The target was a HEAT repeat domain-containing protein from Chlamydiota.

Target sequence: MPNRVSLLIDILLDKTAREDERHDAAMDIGEFNDDRALNALVRLASDPNEDNIVLDVCGESIAEILVKRNELKKDILEKLDPIAKRTADAFIKEQRPDWQY

Starting minibinder sequence: DRERRRRRRGRLFELRIIYLIVLKRLHRAEREGGDEDEIEEIKYLVELLKSFINAFLQSDDEEEQQEILDKARELFEDFMEANQ

Here is the predicted structure of the unmutated complex.
């Protein structure tokens, strides 16, 4: 069976794909605890030239994955564009106030 | 504080969903060969909503954030009524 995560990564990294498809892919991929998904999200969310909406959604999805892993990775969060980082930080602080970062 | 961050996140999420619904309607209309004047009106709304999201992302003012969402909700309600 084709891996849905691989399909979502292909869409997300294709800057010529339709905007709604990239937006959906960024939202959907956050449900998968997958290293390749996280790496793709971080790559995009670290690009200051990326669309602000994509940055915001990627930041949320990165944070969702980190919470699912029960693993705070400050080094990842510090690489992100400010827009993505603000969203990721807010999500983590809301979902895991016990992490106190 | 935590509650302020939660409210901002909720508002931003709703605004993004409004944008995505309208954007999907645009792509459906383009795919099905809809009336070109209607497609141009939807394109205008898509661009306006995108500008709202960008303004929201740059805002630190909760009242401004709420006002942006309120405007988006009004446009969305009008859009949904016109396209039923």
């Amino acid at each position: 069976m084709p891996n849905r995560v691989s399909l979502l990564i292909d869409i997300l990294l294709d800057k010529t794909a339709r905007e709604d498809e990239r937006h959906d892919a960024a939202m959907d991929i956050g449900e998968f605890n997958d290293d390749r998904a996280l790496n793709a999200l971080v790559r995009l969310a670290s690009d200051p030239n990326e669309d602000n909406i994509v940055l915001d959604v990627c930041g949320e999805s990165i944070a969702e994955i980190l919470v699912k892993r029960n693993e705070l990775k400050k080094d990842i969060l510090e690489k992100l564009d400010p827009i993505a980082k603000r969203t990721a930080d807010a999500f983590i602080k809301e979902q895991r106030p016990d992490w106190q970062y | 504080d935590r509650e302020r961050r939660r409210r901002r996140r909720g508002r931003l999420f709703e605004l993004r969903i409004i944008y995505l619904i309208v954007l999907k309607r645009l792509h459906r209309a383009e795919r099905e060969g809809g009336d070109e004047d209607e497609i141009e009106e939807i394109k205008y709304l898509v661009e306006l909503l995108k500008s709202f999201i960008n303004a929201f992302l740059q805002s630190d003012d909760e009242e401004e954030q709420q006002e942006i969402l309120d405007k988006a909700r009004e446009l969305f309600e009008d859009f949904m009524e016109a396209n039923q």

All structures and effects reported here were computed, and none was measured in an experiment.

## Trial 1: R16L

The substitution R16L, in binder helix 1, was predicted to be strongly deleterious relative to the starting design, which served as the first template. R16 had formed salt bridges with target D56 and E60 and lain against target V57. With leucine, no reliable binding arrangement was found. A short, uncharged side chain cannot pair with carboxylates, so the loss of those salt bridges was the likely cause. The template kept R16.

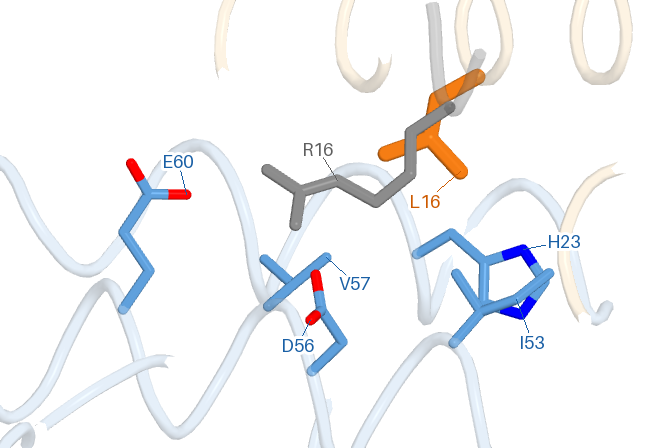
R16L near target H23, I53, D56, V57 and E60, with the old side chain in gray, the new one in orange and target residues in blue. The close-ups each come from a single predicted structure, whose polar contacts are dashed; the text counts only contacts that most of the models share.

## Trial 2: R9M

Predicted affinity rose with R9M, in helix 1. The arginine had made salt bridges with target E60 and E94 and touched target F91. Methionine gave up the charge pairs but rested against target A90, F91 and E94. Its flexible, nonpolar side chain may have suited the alanine and phenylalanine surface well enough to outweigh the lost salt bridges. This variant became the template.

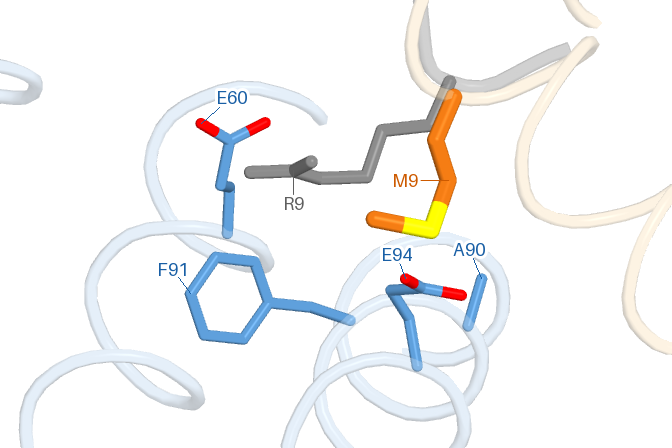
R9M with target E60, A90, F91 and E94.

## Trial 3: K24F

K24F, further along helix 1, was expected to reduce affinity. Lysine had lain against target D20 and formed a salt bridge with target D24, whereas phenylalanine only grazed D20. Elsewhere, the backbone of binder S59 gained a hydrogen bond to target R86, and binder R16 lost its packing against target D56. The aromatic ring was probably a poor replacement for a positive charge beside aspartates, and it was not retained.

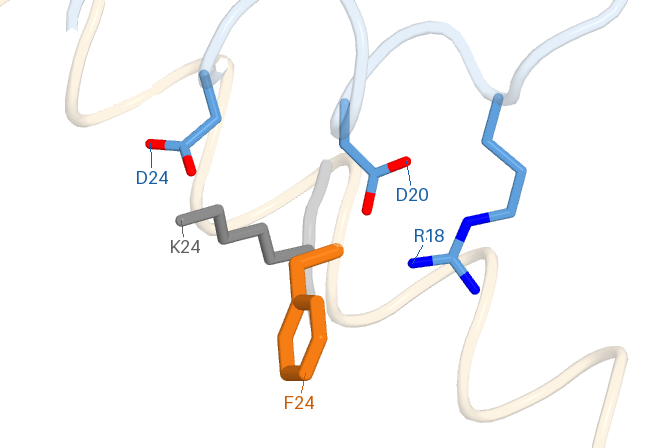
R18, D20 and D24 of the target around K24F.

## Trial 4: R2I

Near the start of helix 1, R2I gave a predicted loss. In the template, R2 only brushed target E94 and P97, and isoleucine kept just a marginal contact with P97. The backbone hydrogen bond from binder S59 to target R86 appeared again. These small changes did not clearly explain the result, although removing a positive charge near E94 may have contributed. R2 stayed.

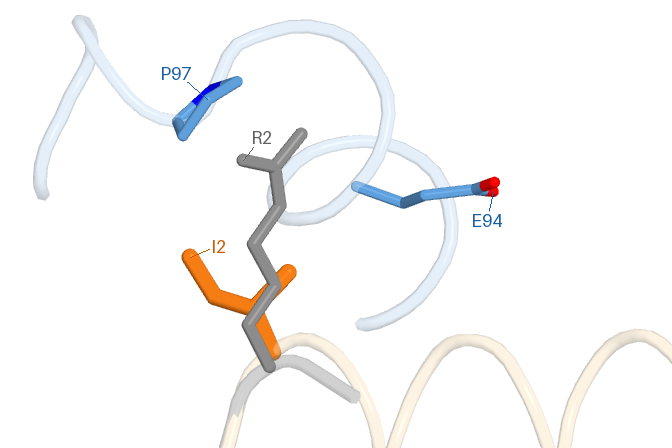
R2I beside target E94 and P97.

## Trial 5: L12F

A large predicted loss followed L12F, in helix 1. Leucine had made only light contact with target D56 and T87, yet the phenylalanine variant could not be placed on the target with confidence. One possibility is that the larger, rigid ring did not fit between the two proteins. The template was unchanged.

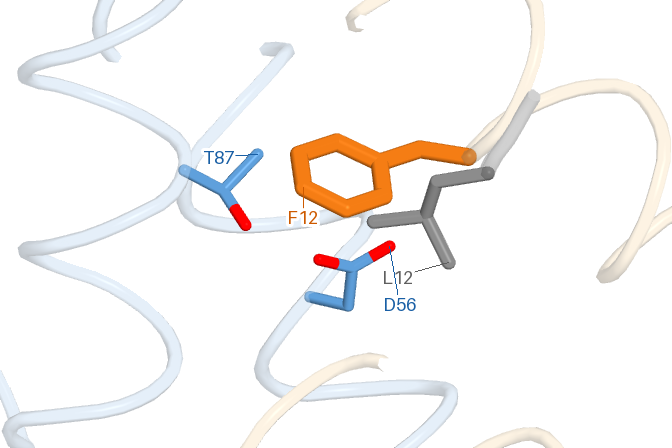
L12F with target D56 and T87.

## Trial 6: R2L

R2L, in helix 1, was expected to hurt. Leucine settled against target E94, which arginine had only skimmed along with P97, and the backbone of binder S59 again bonded to target R86. The closer contact was evidently not enough. Both aliphatic replacements at position 2 removed the charge, suggesting that attraction to the acidic target mattered even without a direct salt bridge. Leucine was discarded.

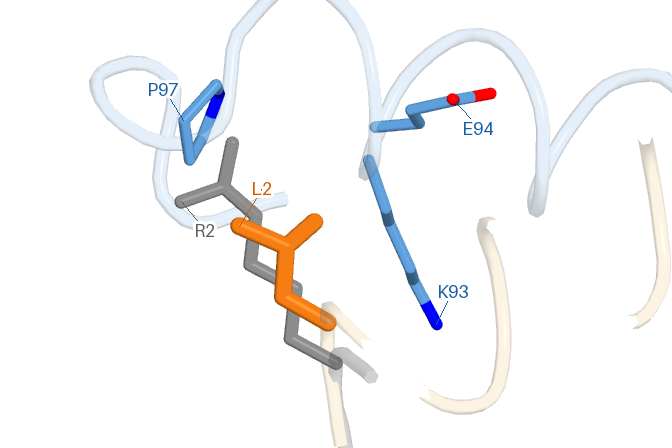
Target K93, E94 and P97 near R2L.

## Trial 7: S59W

In the loop after binder helix 2, S59W was predicted to be deleterious. Serine and tryptophan alike made only glancing contact with target R86, so the indole ring added bulk without finding a partner. The contacts offered no further explanation, and S59 was kept.

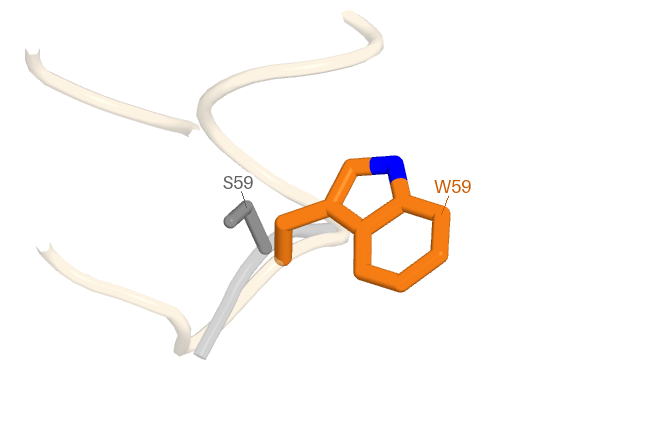
S59W, with no target residue close enough to be drawn.

## Trial 8: L57M

Predicted affinity fell with L57M, in helix 2. Leucine had nestled against target N52, D56 and I83, with its backbone hydrogen-bonded to target R86. Methionine preserved all of this except the contact with I83. The branched leucine probably fitted that hydrophobic residue better than a linear side chain did, and it remained in the template.

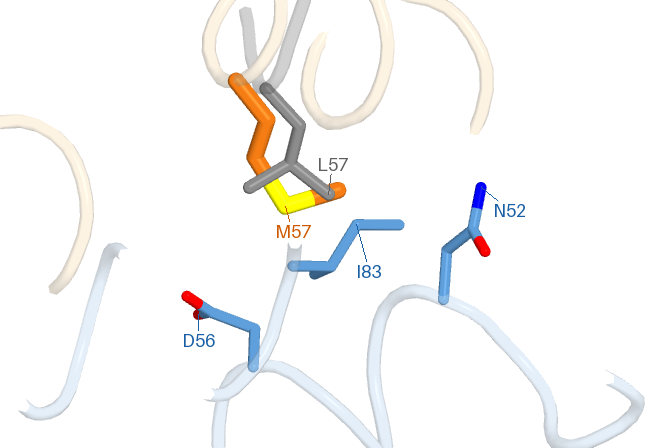
L57M with target N52, D56 and I83.

## Trial 9: K24N

The helix 1 substitution K24N was expected to reduce affinity. The binder adopted a different pose, in which asparagine touched target I11 and E21 and hydrogen-bonded to E21, replacing the lysine's contacts with target D20 and D24. As with phenylalanine, the salt bridge to D24 was gone, which suggested that polarity alone could not stand in for charge. The substitution was dropped.

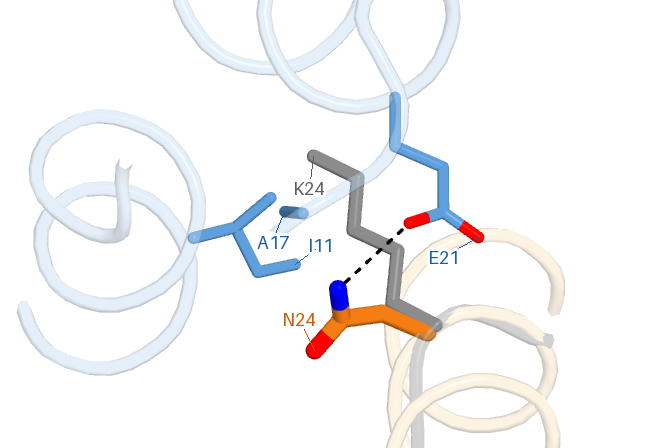
K24N with target I11, A17 and E21, the old binder being superimposed on the new pose.

## Trial 10: D60Q

D60Q, in the loop after helix 2, was predicted to be strongly deleterious. Binder D60 had formed a salt bridge with target R86, and with glutamine the modelled complex became unreliable. An amide can hydrogen-bond to arginine but cannot balance its charge, so this ion pair may have helped to anchor the loop. D60 was retained.

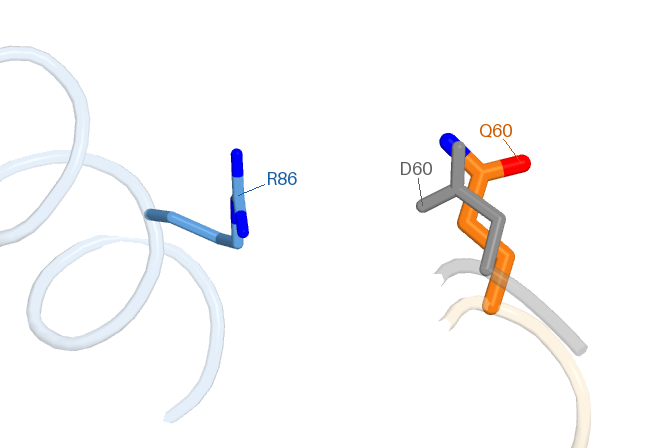
D60Q near target R86.

## Trial 11: I53K

With I53K, in helix 2, predicted affinity fell sharply. Binder I53 had made a hydrophobic contact with the target's own I53, and the lysine variant yielded no dependable placement. Putting a charge against a nonpolar side chain was probably costly, even on a target rich in acidic residues. The template kept isoleucine.

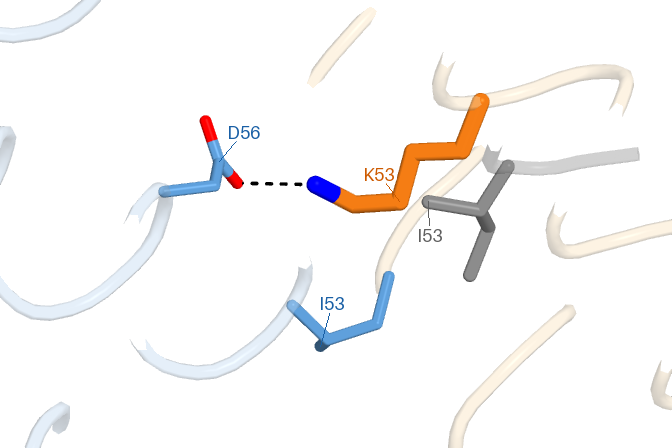
Binder I53K with target I53 and D56.

## Trial 12: D60E

The loop substitution D60E brought a predicted loss. Glutamate preserved the salt bridge that aspartate had made with target R86, so the contacts did not account for the difference. Its extra methylene group may have made the pairing less favorable. The milder penalty than for D60Q was consistent with charge mattering most and length also counting. Aspartate stayed.

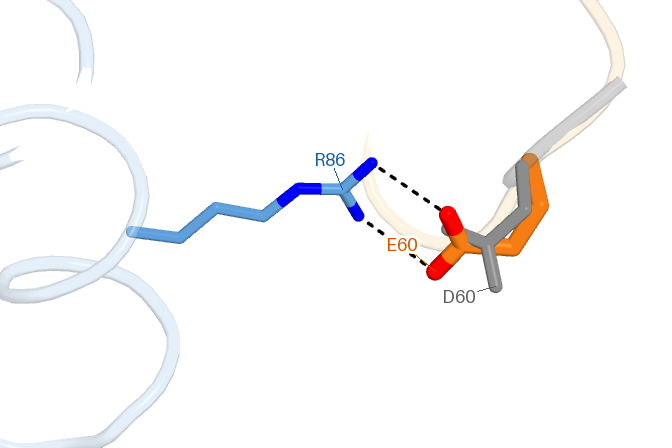
D60E beside target R86.

## Trial 13: H27Y

H27Y, in helix 1, was expected to enhance affinity. Histidine had contacted target R18 and D20 and hydrogen-bonded to both. Tyrosine lay against the same residues without those hydrogen bonds, while new salt bridges joined binder K24 to target D20 and binder K50 to target D51. The benefit may have come from the broader ring, from these neighboring charge pairs, or from both. Y27 joined M9 in the template.

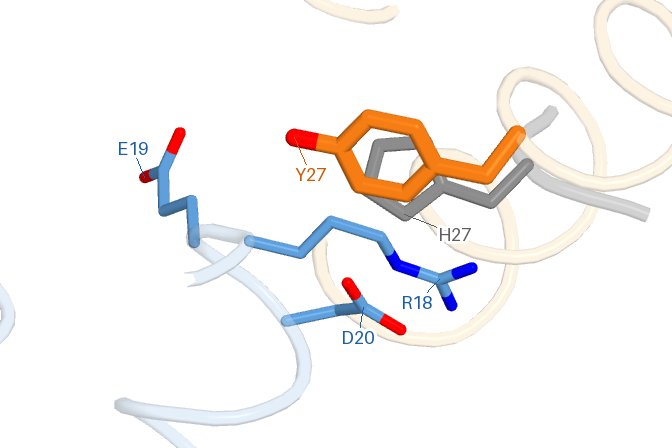
H27Y with target R18, E19 and D20.

## Trial 14: F13R

A predicted gain came with F13R, in helix 1. Phenylalanine had only grazed target M27, whereas arginine formed a salt bridge with target E60. Binder M9 also gained contacts with target E60 and T87, and the backbone of binder S59 bonded to target R86. The new arginine plausibly helped by supplying the positive charge near E60 that R9M had removed. It was carried forward.

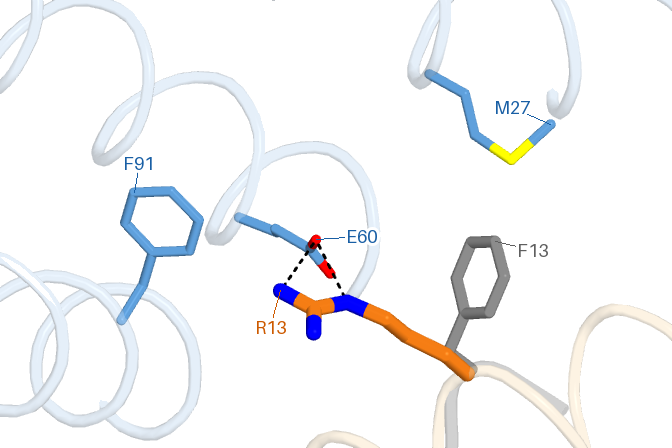
Target M27, E60 and F91 around F13R.

## Trial 15: K24Y

K24Y, in helix 1, was expected to hurt substantially. In this template, lysine formed salt bridges with both target D20 and D24, while tyrosine made only faint contact with target R18 and D20. Every replacement tried at position 24 was uncharged and predicted to be deleterious, pointing to a need for positive charge there. K24 was kept.

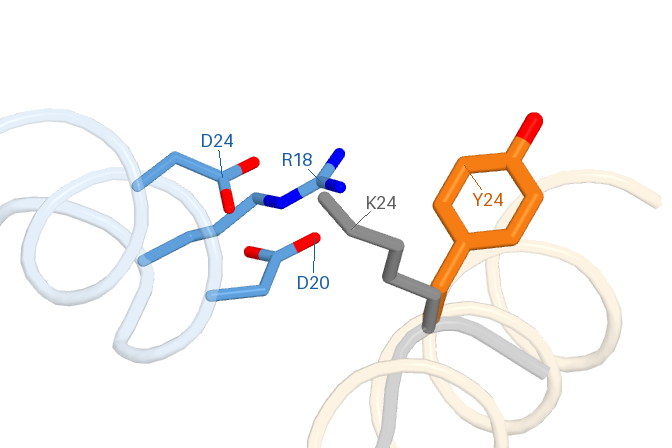
K24Y with target R18, D20 and D24.

## Trial 16: R8W

R8W, in helix 1, was predicted to be beneficial. Binder R8 had lain against target R86, bringing like charges together. Tryptophan kept contact with R86 and extended to target T87 and A90. It probably relieved the repulsion while covering more surface, and an indole ring is generally a good neighbor for arginine. This variant became the template.

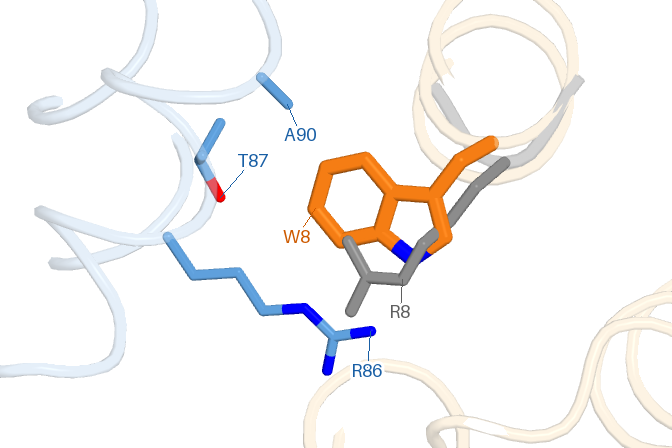
R8W with target R86, T87 and A90.

## Final design

The best design combined R8W, R9M, F13R and H27Y. It showed a large predicted gain over the starting design, and its interface was modelled with confidence.

Final sequence: DRERRRRWMGRLRELRIIYLIVLKRLYRAEREGGDEDEIEEIKYLVELLKSFINAFLQSDDEEEQQEILDKARELFEDFMEANQ

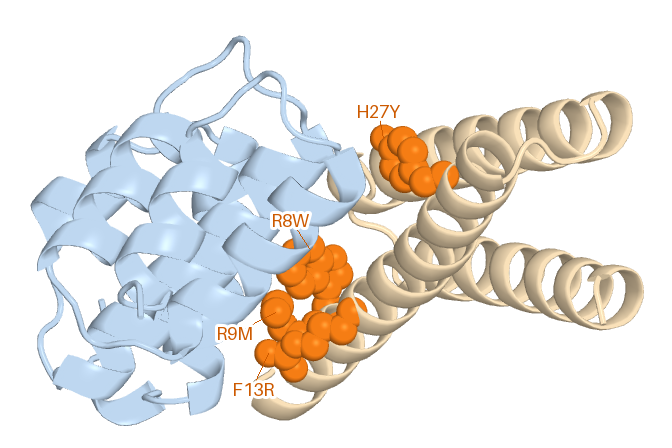
The final complex, with the target in pale blue, the binder in pale orange and side chains that differ from the start as orange spheres.

## What the predictions favored

Along binder helix 1, the predictions favored positive charges facing the target's acidic residues: R13 and R16 at E60, R16 also at D56, and K24 at D20 and D24. Arginine was also preferred at binder position 2, near target E94. Target R86 was best matched by a short acidic side chain at binder position 60 and by tryptophan rather than arginine at position 8.

Uncharged side chains carried other parts of the interface. The predictions favored binder M9 against target T87 and A90, Y27 against target R18 and D20, I53 against target I53, and L57 beside target N52 and D56.

The changes to avoid were neutralizing binder positions 2, 16, 24 or 60, lengthening D60, placing lysine at 53 or methionine at 57, and adding aromatic bulk at 12 or 59.